Mutational analysis of a minibinder against a PilT protein domain protein

A leucine on one helix of the target, a PilT protein domain protein from Archaeoglobales, stood out in the binding site. The 67-residue starting minibinder met it with both a helix and a strand, and also hydrogen-bonded to its backbone. All structures were computed, and effects on binding were estimated from the modelled interfaces rather than measured.

Target sequence: MAVLDTSVIIEIARGNRKALNAVLSEDNYFYITSITWFEIKVGAPKLAELNLVDSLECLSFDRKSADVAAEIYIKLKKDGKMVSLKDLFIGAICISNKEKLITMDSDFEILRDFGLEVVFIKQ

Starting binder sequence: RLAWVTARVRRGEIVESEPVALAGSPAPRRPLSRRALRRVRRIARRAGLLEEEDPTFVVSVDVDDDD

Here is the predicted structure of the unmutated complex.
Amino acid sequence: MAVLDTSVIIEIARGNRKALNAVLSEDNYFYITSITWFEIKVGAPKLAELNLVDSLECLSFDRKSADVAAEIYIKLKKDGKMVSLKDLFIGAICISNKEKLITMDSDFEILRDFGLEVVFIKQ
Amino acid sequence: RLAWVTARVRRGEIVESEPVALAGSPAPRRPLSRRALRRVRRIARRAGLLEEEDPTFVVSVDVDDDD
């Protein structure tokens, strides 16, 4: 099982066969996060019509995930490092649920230090 | 149940449609039903894809037909 981030969902929806094949070679059961749900519904409403996010089980940004995110945020700030809140929250959901993340966004690399299992795929 | 379908449009028509096999989803063993194809076309229209030049896309549609 694996979590698909926003970048991957967008490319699959747009018919990127390399992205689809890479995702299917990695796993065959997928989640999204509530953060990705929000991003697609707000930022890509025509892609939301394709119902990909509606068809996937959605992992919530819950109290456990918020605790993980807060711990990471404090450590990154202490080290003078940055990650967007959306990437932090997605990563924290994955870590708290012990699920790997499939993404095209190299910004997730820094979250490996905090227990994120991430698979990077190309566009 | 919802399944992913890869699709291609040409000149406003769905010319290719293939289901994607996912765990926990029913994978059609046959070509998609006419109802499923109508759902694919309807969704592609709403998304503005029938107006594009030769787009490909992936859509999630109900593939369970009760009759």

That leucine, target L50, lay against binder I43, F57 and V59. Nearby, binder W4 rested on a nonpolar patch formed by target I12, L20, L52 and L56. Backbone hydrogen bonds joined binder A23, V58 and S60 to target N28, A13 and L50, respectively. Each variant was compared with its parent, the best design up to that point, and all mutations were in the binder.

(1) L22→P with F57→E had a strongly negative predicted effect. In the parent, loop residue L22 leaned on target F30, and F57 in the third strand covered target L50. The variant could not be placed reliably, perhaps because a charge suited L50 poorly or proline distorted the loop.

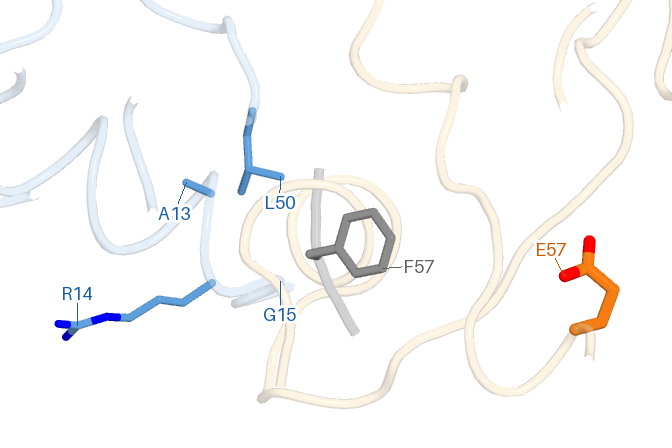
F57→E overlaid on the parent's pose near target A13, R14, G15 and L50, with the old side chain gray, the new one orange and target residues blue. Here and below, any dashes link polar atoms that lie close in one sampled model; the discussion ignores those that don't recur across predictions.

(2) A21→G with V58→I lowered predicted affinity. Isoleucine kept valine's contacts with target I12, A13 and L52 and also reached L20, while the glycine grazed target L24. These contacts did not explain the decline.

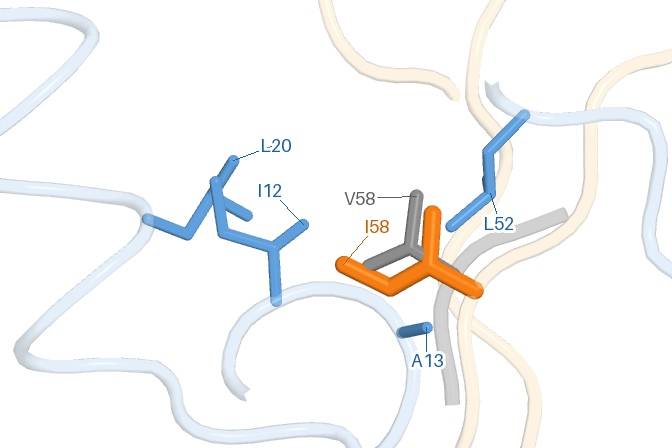
V58→I beside target I12, A13, L20 and L52.

(3) For L2→T with V58→F, predicted affinity was much lower. Binder L2 had rested against target S55, and V58 against target I12 and L52. No dependable pose emerged. A phenyl ring may have been too bulky beside the backbone bond to target A13, although its effect was not isolated.

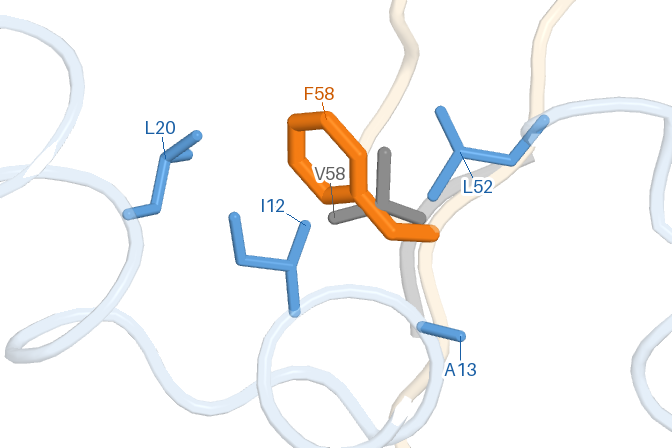
V58→F with target I12, A13, L20 and L52.

(4) The predicted effect of L22→D with V59→A was negative. Alanine still met target L50, but aspartate left target F30, plausibly because a carboxylate is a poor partner for an aromatic ring. Binder W4 picked up target L24 and F30, while hydrogen bonds to target S55 and N28 were lost.

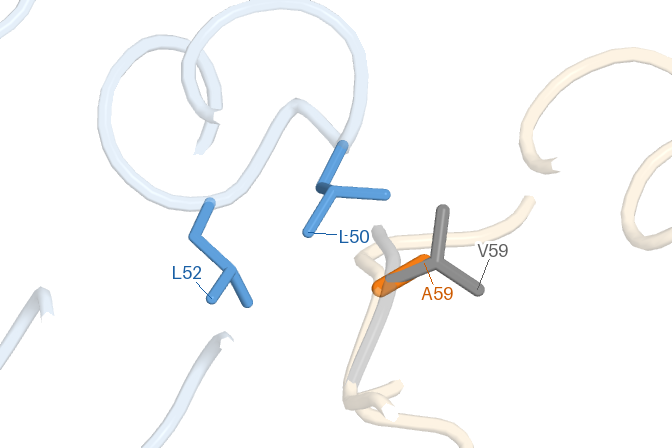
V59→A next to target L50 and L52.

(5) E16→D with T56→S left predicted affinity about the same. Binder position 16 lost a glancing contact with target R17, and serine, like threonine, only brushed target R14 and G15. Both positions appeared peripheral, and the parent was retained.

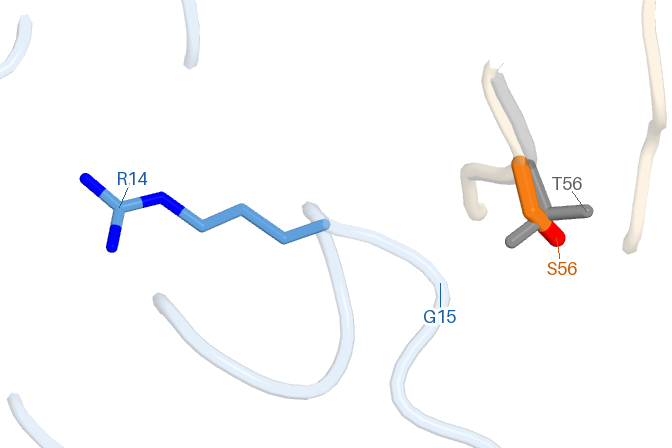
T56→S near target R14 and G15.

(6) R11→G with A23→I gave lower predicted affinity. Binder position 11 had no steady contact before or after. The backbone bond to target N28 passed from binder position 23 to G24, and binder L22 came off target F30, suggesting that the bulkier isoleucine displaced the loop.

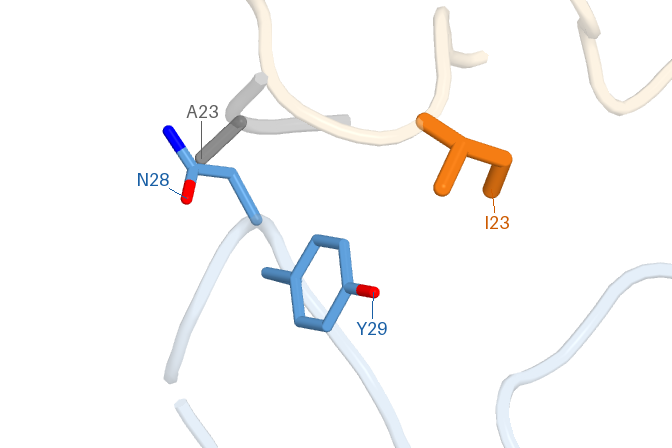
A23→I near target N28 and Y29, with the parent overlaid on the variant's pose.

(7) L49→M with F57→L sharply reduced predicted affinity. Both original residues touched target L50, the loop leucine lightly and the phenylalanine closely. The variant's placement was uncertain, possibly because leucine could not replace the broad aromatic surface.

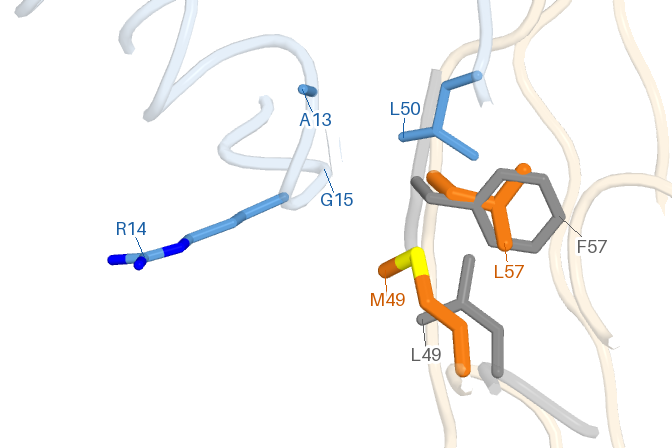
F57→L and L49→M with target A13, R14, G15 and L50.

(8) R46→N with F57→I had a strongly negative predicted effect. It removed the helix arginine that lay against target E49, along with the ring on target L50, and yielded no reliable complex. Every F57 replacement had now fared alike, which pointed to a need for the ring, though each came with a second mutation.

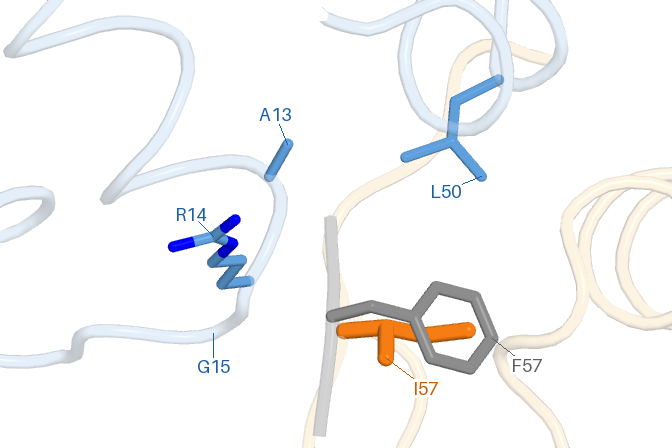
F57→I beside target A13, R14, G15 and L50.

(9) With L22→E and S60→I, predicted affinity fell steeply. Glutamate lay against target L24 and N28 instead of F30. Isoleucine bonded to target N51 but lost the backbone bond to target L50, and binder A23 lost its bond to target N28. Disturbing the loop and strand together probably accounted for the drop.

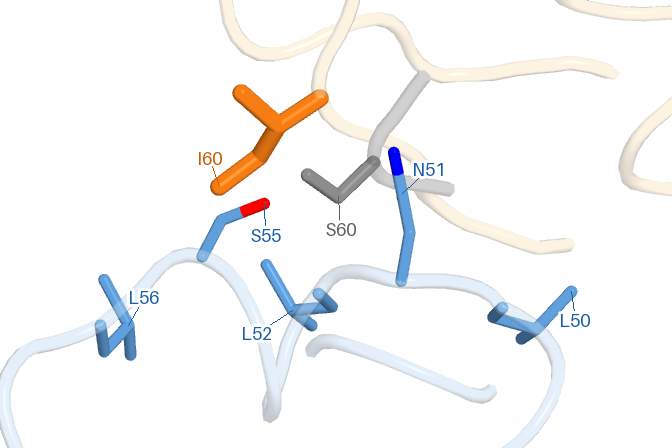
S60→I among target L50, N51, L52, S55 and L56.

(10) W4→M with I43→D made predicted affinity much lower. Tryptophan had spanned the target's nonpolar patch and hydrogen-bonded to target S55, which methionine was unlikely to reproduce. Aspartate put a charge where isoleucine had met target L50. Either could explain why no trustworthy pose was found.

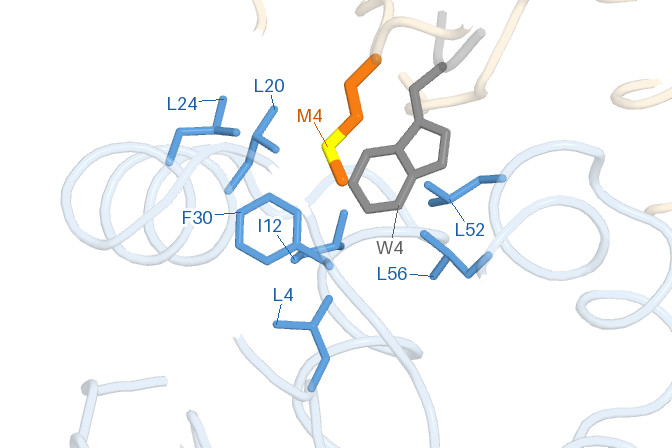
W4→M amid target residues including I12, L20, F30, L52 and L56.

(11) The predicted effect of L2→I with L49→I was neutral. Binder position 2 loosened its contact with target S55, while position 49 settled more closely on target L50. The changes may have cancelled or simply mattered little, and neither was kept.

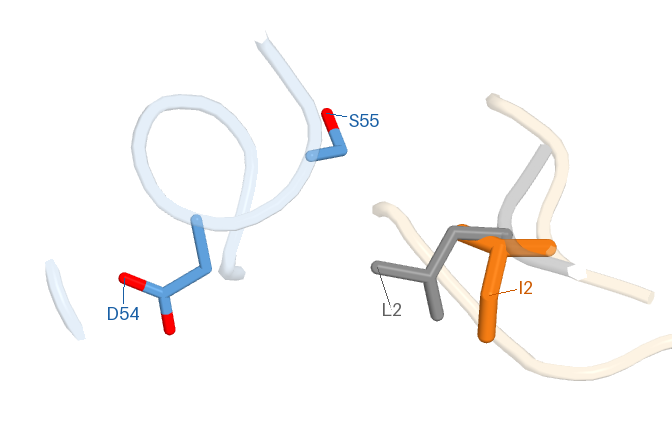
L2→I beside target D54 and S55.

(12) L2→E with E16→S produced no clear change in predicted affinity. Neither new residue held a steady contact, so the original ones with target S55 and R17 seemed dispensable. The starting design remained the parent.

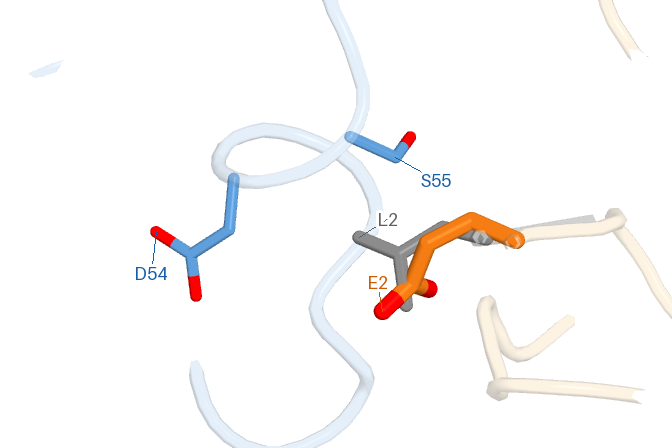
L2→E near target D54 and S55.

(13) A23→L with S60→Q had a negative predicted effect. Leucine moved onto target Y29 and gave up the backbone bond to target N28. Glutamine kept the bond to target L50 and added others to N51 and S55, but binder W4 lost its hold on target S55 and L56. The new polar contacts apparently did not compensate.

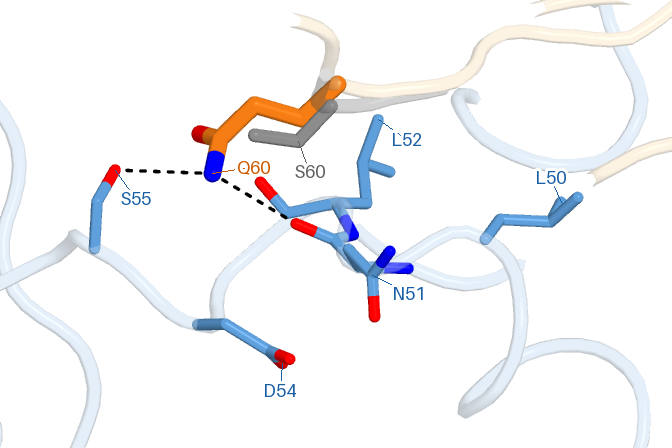
S60→Q with target L50, N51, L52, D54 and S55.

(14) V58→L with V59→A raised predicted affinity, and this variant became the parent. Leucine reached target L20 while preserving contacts with I12, A13 and L52, and alanine stayed on target L50. Binder W4 took over target F30 from binder L22 but lost its bond to target S55, and binder T6 and A47 gained target R17 and L50, respectively. Isoleucine had also reached L20 in variant 2, so leucine's shape may have mattered more than that contact alone, although the accompanying mutations differed.

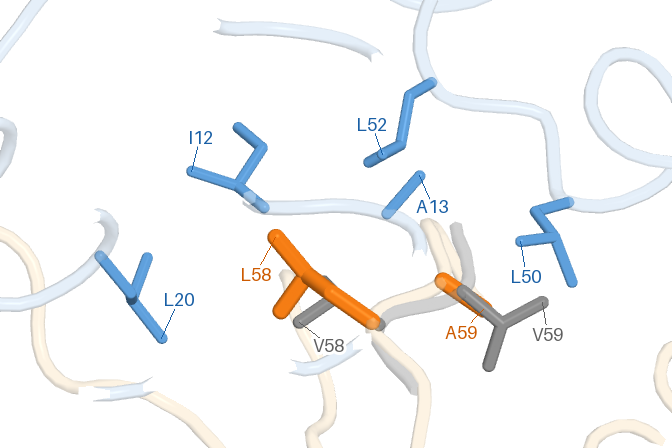
V58→L and V59→A with target I12, A13, L20, L50 and L52.

(15) After G48→A with L49→A, predicted affinity was far lower. These loop residues had only skimmed target K46 and L50, so their contacts did not explain the absence of a reliable pose. The glycine may have allowed a backbone turn that alanine disfavors.

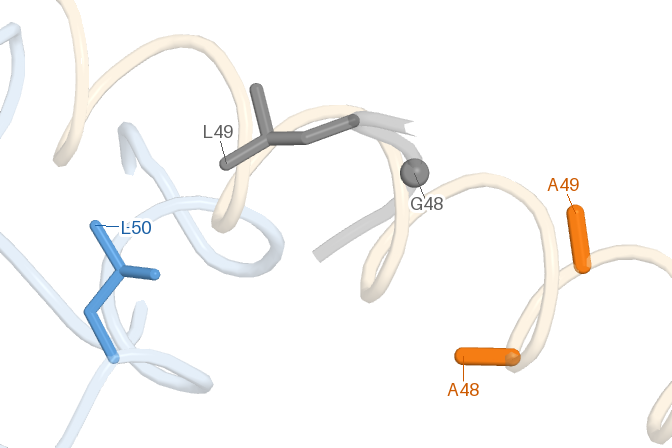
G48→A and L49→A overlaid on the parent's pose near target L50.

(16) For A23→P with S60→L, the predicted effect was strongly negative. Binder A23 had rested on target N28, and S60 had hydrogen-bonded to target L50, N51 and S55. The complex could not be modelled with confidence. Proline may have strained the loop, or leucine crowded the strand's close approach to the target.

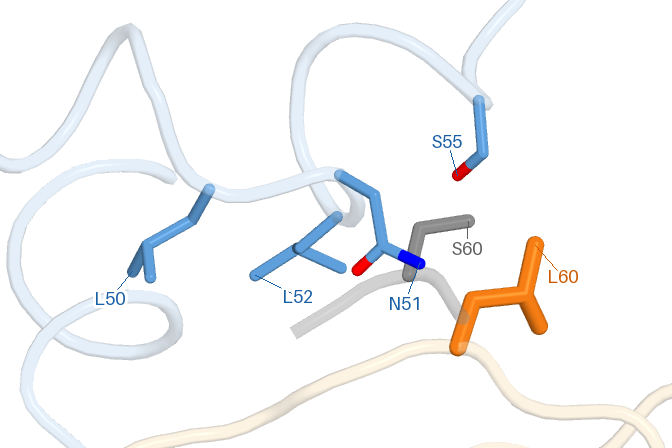
S60→L beside target L50, N51, L52 and S55.

(17) I43→T with S60→A gave higher predicted affinity, and both mutations were carried forward. Threonine touched target L50 more lightly than isoleucine had. Alanine kept the backbone bond to L50 but dropped serine's bonds to target N51 and S55. Binder W4 regained target S55, binder L22 returned to target F30, and binder L2 reached target D54, while the bond to target R17 disappeared. Removing the serine hydroxyl may have freed S55 for the tryptophan, but neither mutation was tested alone.

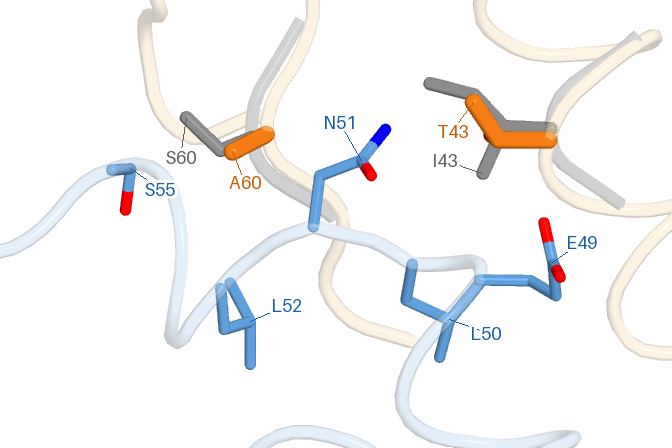
S60→A and I43→T with target E49, L50, N51, L52 and S55.

(18) T6→L with L22→Y lowered predicted affinity greatly. Binder T6 had lain at the edge of target L20, and binder L22 against target F30. Either larger side chain might have crowded this surface, but there was no credible pose to check.

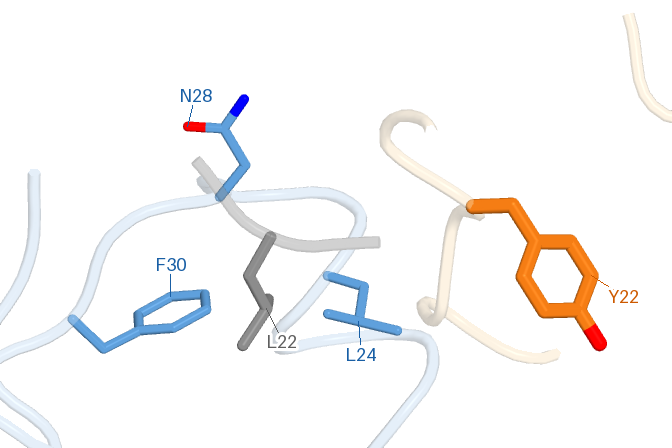
L22→Y overlaid on the parent's pose near target L24, N28 and F30.

Variant 17 was the best design overall, carrying I43→T, V58→L, V59→A and S60→A. Its interface was modelled with confidence, and its predicted affinity was much higher than that of the starting binder.

Final binder sequence: RLAWVTARVRRGEIVESEPVALAGSPAPRRPLSRRALRRVRRTARRAGLLEEEDPTFLAAVDVDDDD

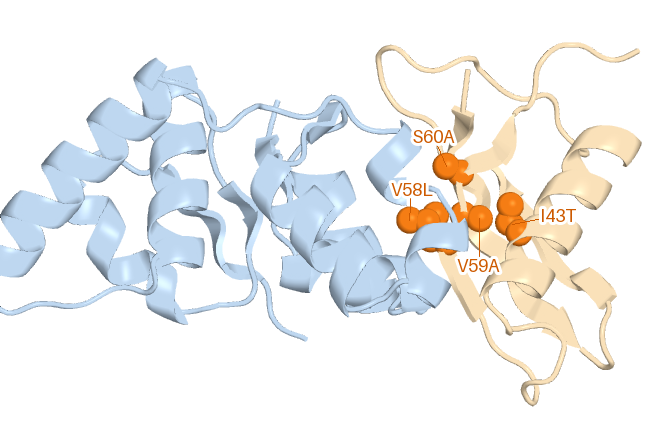
The final complex, with the target pale blue, the binder pale orange and side chains that differ from the start as orange spheres.

Because mutations came in pairs, the preferences at single positions remained inferences. The predictions favored nonpolar cover of two target surfaces. On the patch around target I12, L20, F30 and L52, they favored tryptophan at binder position 4, also bonded to target S55, with leucines at 22 and 58. Around target L50, they favored phenylalanine at binder position 57 and small residues at 59 and 60. Backbone bonds from binder positions 23, 58 and 60 to target N28, A13 and L50 framed this packing, with alanine preferred at 23. Binder positions 2 and 16 tolerated change. The predictions disfavored replacing binder W4 or F57, charged residues at 22 or 43, proline at 22 or 23, aromatic rings at 22 or 58, bulky side chains at 23 or 60, and paired alanines at 48 and 49.